The target is a bacterial 4a-hydroxytetrahydrobiopterin dehydratase.

Target sequence: MAREFTIYDDQQVAQRLGRELPSWEFKDGWIRRQYKTGGWPYTLMLVNAIGYIAEAAFHHPDLNVSWAEVHVKLMTHAAKGITDNDFELAKRIEAMAIWLPDDSEALDGFEKGMKKKWIR

Starting minibinder sequence: SESFETIINFEELEELRIRGYVFEKDGVVTLILIAVAYRDDDNDEGVEDIVIKYMKEILDEYVKKYGDYDYTYEFLANDKNMTYTLFVTFTKR

This is the structural model for those sequences.
Amino acid sequence: MAREFTIYDDQQVAQRLGRELPSWEFKDGWIRRQYKTGGWPYTLMLVNAIGYIAEAAFHHPDLNVSWAEVHVKLMTHAAKGITDNDFELAKRIEAMAIWLPDDSEALDGFEKGMKKKWIR
Amino acid sequence: SESFETIINFEELEELRIRGYVFEKDGVVTLILIAVAYRDDDNDEGVEDIVIKYMKEILDEYVKKYGDYDYTYEFLANDKNMTYTLFVTFTKR
Repeated sequence: MAREFTIYDDQQVAQRLGRELPSWEFKDGWIRRQYKTGGWPYTLMLVNAIGYIAEAAFHHPDLNVSWAEVHVKLMTHAAKGITDNDFELAKRIEAMAIWLPDDSEALDGFEKGMKKKWIR
Repeated sequence: SESFETIINFEELEELRIRGYVFEKDGVVTLILIAVAYRDDDNDEGVEDIVIKYMKEILDEYVKKYGDYDYTYEFLANDKNMTYTLFVTFTKR
């Protein structure tokens, strides 16, 4: 069965990112996120977590990895553009990357005394 | 399209991020999108009021800057991302 995509034009992509993923940028045909971390071990942990999500979804970003930074780029090659797959994967990556414990939840980060903001 | 990013630090809030997109047709700017975002990494009590205050100041400055355009805006809060967003759309009259 042939796969069909809704392909978003540049204005639609920018509008959707502004509302739903304001830390992401549309540039040069990709939706992009530059994550800054607390150092190399945290960078590699983030890369592996992104890799897991991408493989589970079978939709894979391009990654540029350097010390304390991960640049994530998404587009749908088969569609030659930005599709719902790109936005949904970006949302899952963002939700994982910036999640922090909340005092109102069972996972409250109590033992740390304060939350670690090692992903930006 | 052309894009820009600016990071603003206020005394009470650091790293307020502004991202904008400018779309042209035939040399005329027809659409300008402004997204202002703040991520409350500490989930600080009372920060929402402070964020809204500064976002309103930023909105007023852009409304003045793009006085030749019609505009709409919305304030968004995402509890799961701990992110506050002001999204402004300017369209050519």

All structures and binding effects described here are predicted by computation, not measured in a laboratory.

The first trial makes M55A and T85S. Binder M55, in a helix, has no steady target contact, while T85 rests against target P22. The change is predicted to help binding and becomes the incumbent. A55 stays off the interface and S85 only grazes P22. Elsewhere, binder D44 gains a salt bridge to target K112, and binder E15 loses one to target R120. These contacts do not clearly explain the gain.

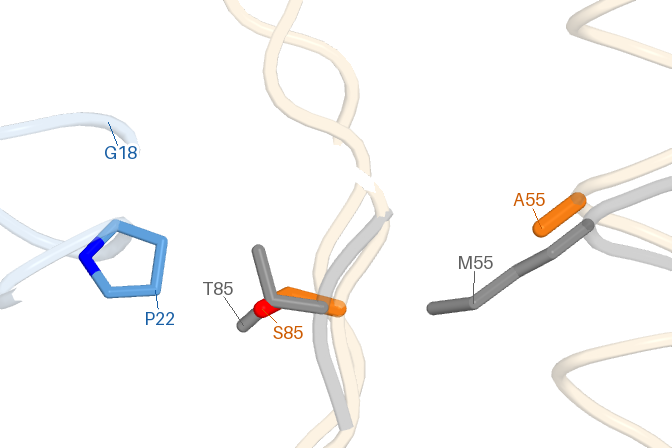
T85S and M55A with target G18 and P22, showing old side chains in gray, new ones in orange and target residues in blue. The close-ups each come from a single predicted structure, whose polar contacts are dashed; the description keeps to bonds found in a majority of the models.

Next come L31F and F87Y. Binder L31 touches target Q11, and F87 lies across target Q15, G18 and R19. The predicted effect on binding is neutral, so the incumbent stays. F31 also reaches Q15, while Y87 keeps the old packing and hydrogen-bonds to the Q15 backbone. The surface seems to accommodate these aromatics without rewarding the extra contacts.

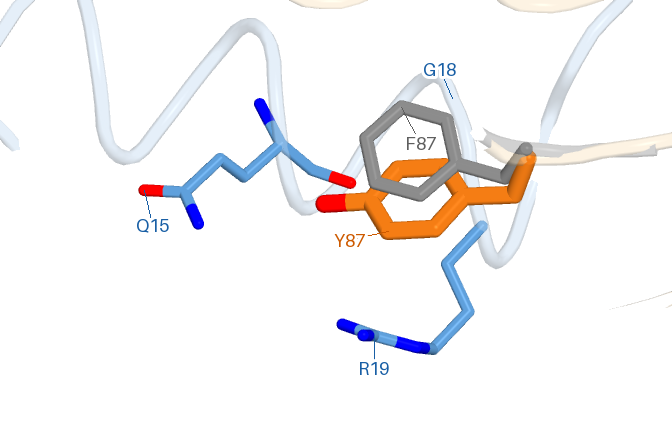
F87Y with target Q15, G18 and R19.

L31H and E74Q alter the binder's contact with target Q11 and its salt bridge to target R19. The pair greatly impairs modelled binding and is dropped. H31 hydrogen-bonds to Q11, but Q74 hardly reaches R19, and binder F87 loses that arginine too. The new hydrogen bond probably cannot make up for the weakened hold on R19.

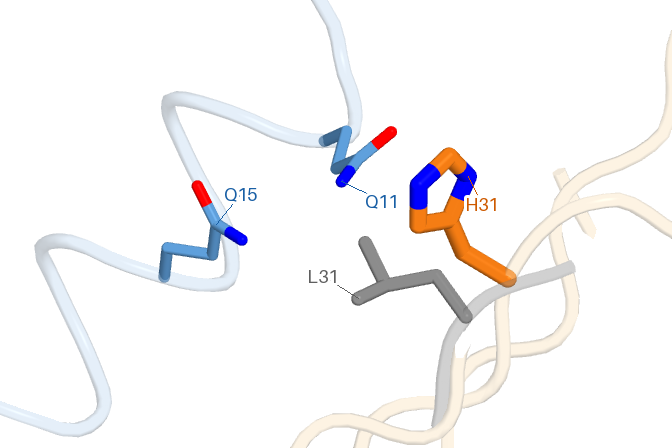
L31H with target Q11 and Q15.

E74I and T89L replace the same salt-bridging binder glutamate and a threonine with no steady target contact. They may render the binder far less potent than the incumbent, as predicted, and are discarded. No reliable pose emerges, so new contacts cannot be read. Isoleucine cannot pair with the charge of target R19, which is a plausible cause, though T89L may contribute.

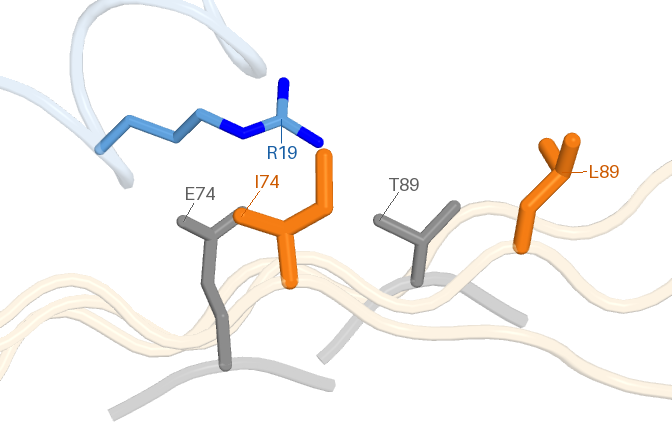
E74I and T89L near target R19, with the variant laid onto the earlier design's pose.

The next trial combines R19K with S85T. The binder's own R19 packs against target E25 in a salt bridge, and S85 grazes target P22. This binder is expected to engage the target less tightly than the incumbent does, and is not kept. K19 only brushes target P22 through E25, and the restored T85 skims G18 and P22. Lysine keeps the charge but loses the bridge, suggesting that arginine's reach and broad tip matter.

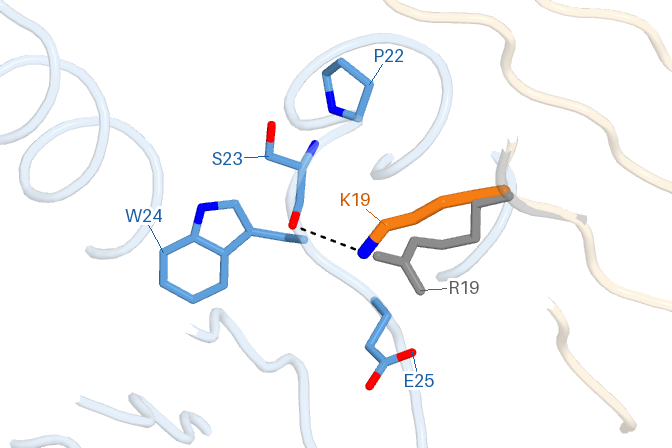
R19K with target P22, S23, W24 and E25.

Y21W and F87M change two binder aromatics. Y21 packs against target A14 and F26 and hydrogen-bonds to the F26 backbone, while F87 covers target Q15, G18 and R19. Introducing them sharply lowers predicted affinity, and the incumbent stands. W21 keeps the hydrogen bond but loses the F26 packing, and M87 loses target R19. Binder R19 also gives up its bridge to target E25. The bulkier tryptophan may crowd its neighbors, while methionine lacks a flat face for the target arginine.

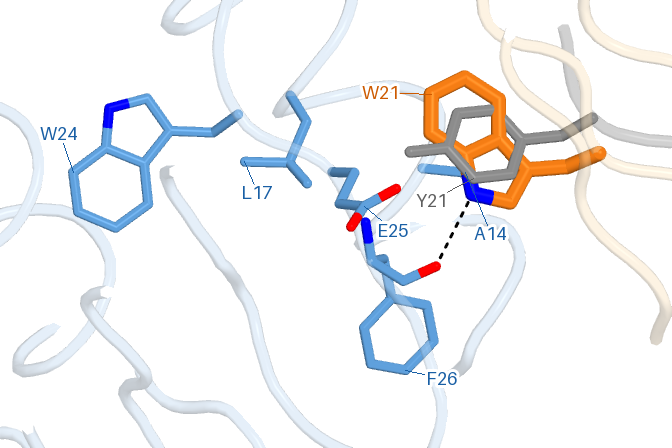
Y21W with target A14, L17, W24, E25 and F26.

I8V and I32V each shorten a binder strand residue with no steady target contact. The change greatly helps predicted binding and becomes the incumbent. V8 stays off the interface and V32 only brushes target A14 and Q15, but the pose shifts. Binder L31 and L33 lose their contacts, while T30 hydrogen-bonds to target Q11 and I34 packs against target L17. The third strand now presents different side chains, so the gain likely comes from reseating the sheet, though which valine is responsible is unknown.

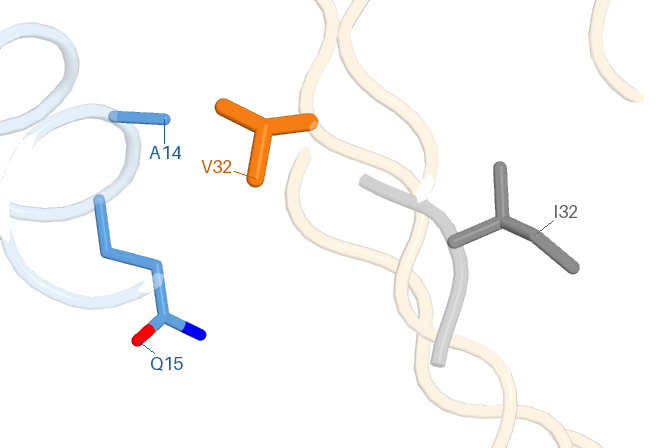
I32V with target A14 and Q15, with the old binder laid onto the new pose.

K80R and S85G follow. Binder K80, in a loop, grazes target D102, and S85 now sits against target G18, hydrogen-bonded to its backbone. The computed effect on binding is unfavorable, and neither edit is kept. R80 still only grazes D102, G85 has no steady contact, and binder I34 loses target L17. The missing serine hydroxyl is a likely cost, and glycine may also loosen the strand.

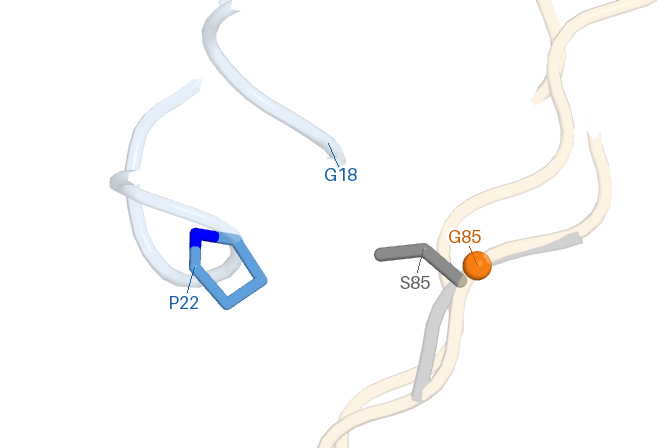
S85G with target G18 and P22.

E74D and K80W replace the binder's salt-bridge partner for target R19 and its lysine near target D102. They severely impair predicted binding and are set aside. D74 keeps the bridge, W80 packs against target E94, and binder I34 again loses target L17. The shorter acid or the bulky loop residue may pull the sheet out of position, but the contacts do not fully explain so large a loss.

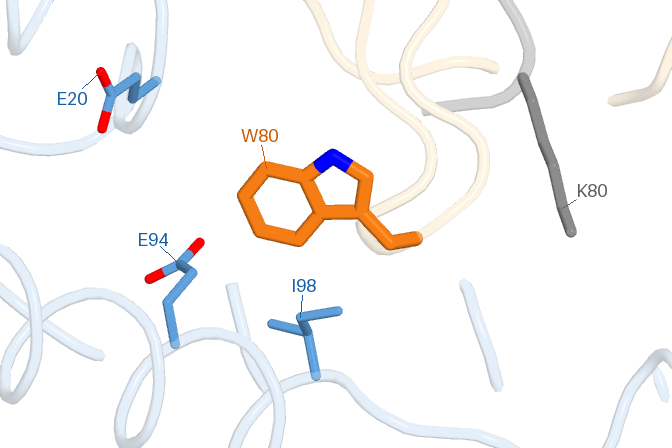
K80W with target E20, E94 and I98, with the old binder laid onto the new pose.

Y38W and D40Q alter binder residues that rest against target R120 and K116, respectively. The model suggests they leave the binder about as potent as the incumbent, which stays. W38 still packs against R120, while Q40 just brushes K116. Either ring seems to suit the arginine, and the lysine contact appears to matter little.

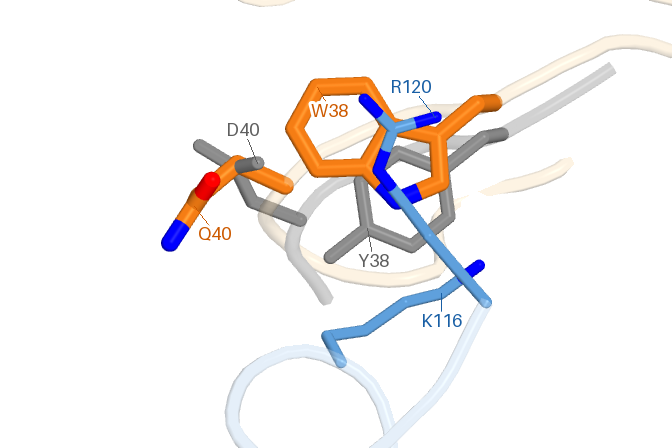
Y38W and D40Q with target K116 and R120.

T30N comes paired with D40T. Binder T30 touches and hydrogen-bonds to target Q11, and D40 lies against target K116. The variant is predicted to engage the target about as tightly as the incumbent, and is not adopted. N30 preserves both interactions with Q11, while T40 hardly touches K116. Another small polar side chain can apparently do the threonine's job.

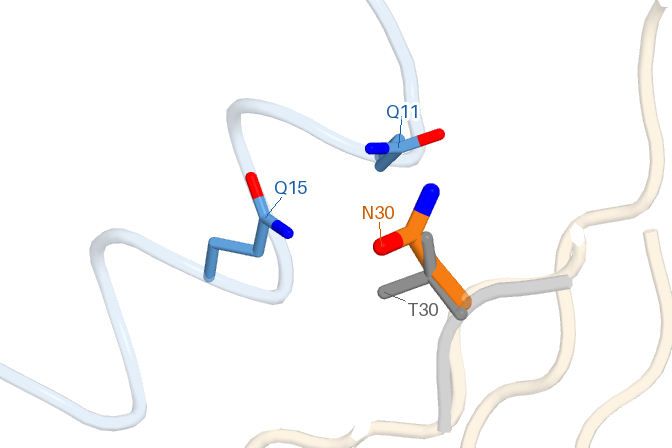
T30N with target Q11 and Q15.

I34Q and V36P both fall in the binder's third strand. I34 packs against target L17, G18 and P22, while V36 skims P22 and S23. Introducing them lowers computed affinity greatly, so they are dropped. Q34 trades the packing for hydrogen bonds to the backbone of target P22 and W24, and P36 rests against S23. Polar contacts probably substitute poorly on this hydrophobic patch, and proline may distort the strand.

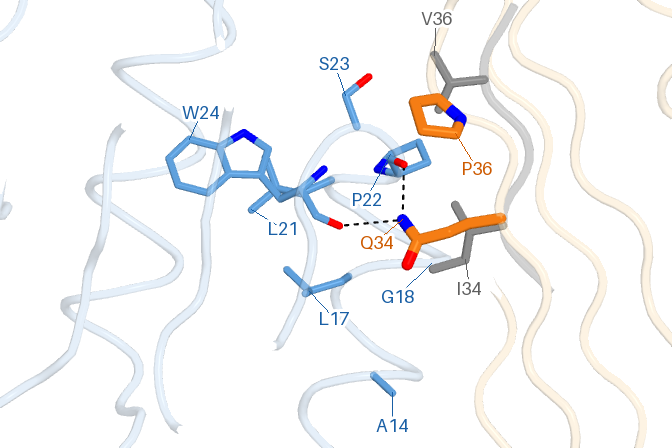
I34Q and V36P with target A14, L17, G18, L21, P22, S23 and W24.

Y38R and F87D put charges in place of binder rings, the first touching target R120 and the second target Q15, G18 and R19. The change is predicted to hurt binding and is not carried forward. R38 makes no steady contact, perhaps repelled by R120. D87 touches and hydrogen-bonds to Q15 but forms no bridge to target R19. Losing both flat packing surfaces is the likely cost.

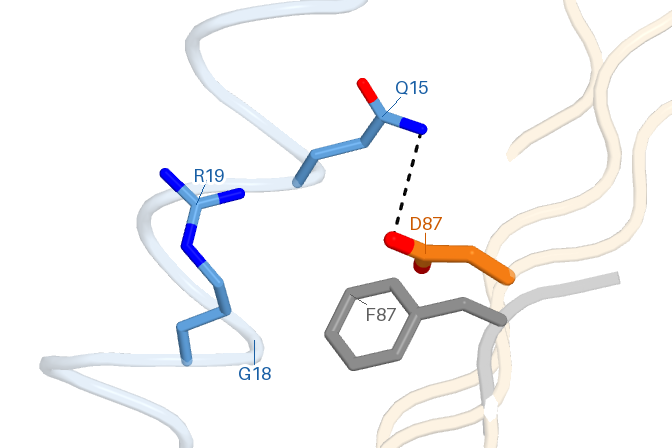
F87D with target Q15, G18 and R19.

The next trial makes E14D and F87M. Binder E14 forms a salt bridge with target R120, and F87 spans target Q15, G18 and R19. The modelled effect on binding is strongly unfavorable, and the incumbent remains. D14 has no steady contact, presumably being too short, and M87 retains only Q15. Both target arginines lose a partner, so the blame cannot be assigned to one edit.

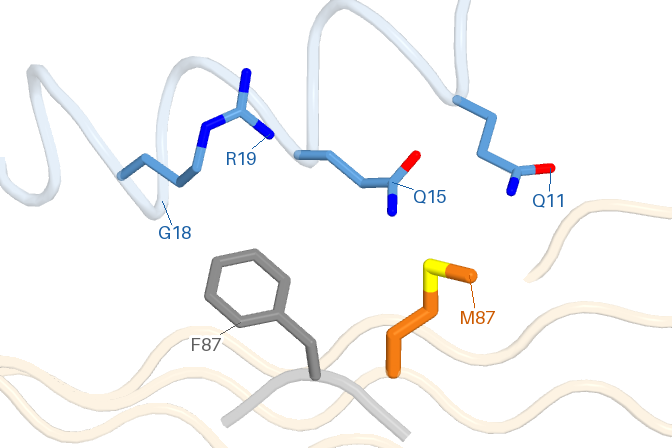
F87M with target Q11, Q15, G18 and R19.

I34L and E74Q revisit the binder's packing against target L17, G18 and P22 and its bridge to target R19. They impair predicted binding and are not kept. L34 touches only L17, and Q74 offers R19 a hydrogen bond without a charge. Isoleucine's branching may fit the patch better, and the neutral amide is probably a weaker partner for arginine.

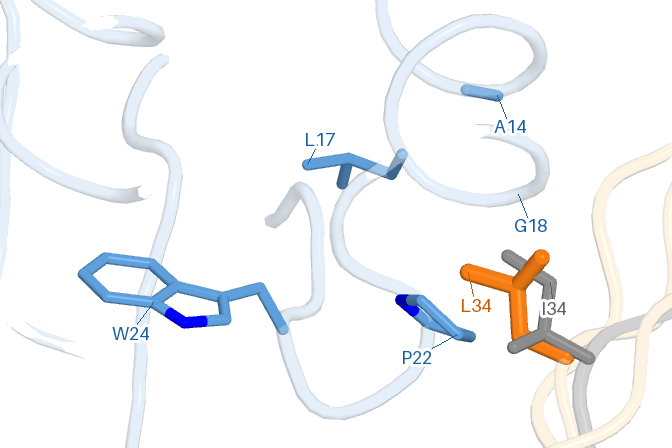
I34L with target A14, L17, G18, P22 and W24.

F23P and D40V replace a binder ring lying across target D10, Q11 and A14 and the aspartate beside target K116. By prediction, they render the binder far less potent than the incumbent, and are discarded. P23 touches only Q11, V40 grazes K116, and the pose shifts. Since other edits at position 40 are tolerated, suspicion falls on proline, which removes the ring and may disrupt the strand.

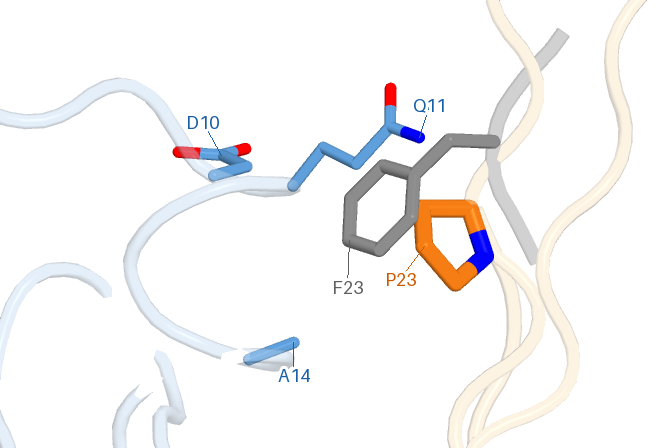
F23P with target D10, Q11 and A14.

The best design carries I8V, I32V, M55A and T85S. It is predicted to bind far better than the start, with a confidently modelled interface.

Final sequence: SESFETIVNFEELEELRIRGYVFEKDGVVTLVLIAVAYRDDDNDEGVEDIVIKYAKEILDEYVKKYGDYDYTYEFLANDKNMTYSLFVTFTKR

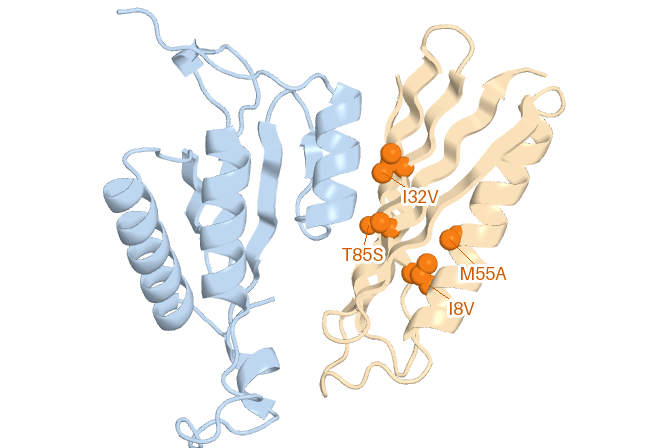
The final complex, with the target in pale blue, the binder in pale orange and side chains that differ from the start as orange spheres.

The predictions favor a binder sheet laid across the target's D10 to F26 stretch, though paired edits make each position's preference an inference. On the binder, they favor aromatics at 21, 23 and 87, isoleucine at 34 against target L17, G18 and P22, and serine at 85 for the target G18 backbone. They also favor long charged side chains, with binder E14 meeting target R120, binder R19 meeting target E25, and binder E74 meeting target R19. Valines at binder 8 and 32 together accompany the preferred pose.

Binder position 30 appears to accept threonine or asparagine, 38 tyrosine or tryptophan, and 40 several polar residues. The predictions argue against shortening or neutralizing salt-bridge partners, putting proline or glycine in the contacting strands, enlarging Y21 to tryptophan, and trading broad hydrophobic packing for hydrogen bonds.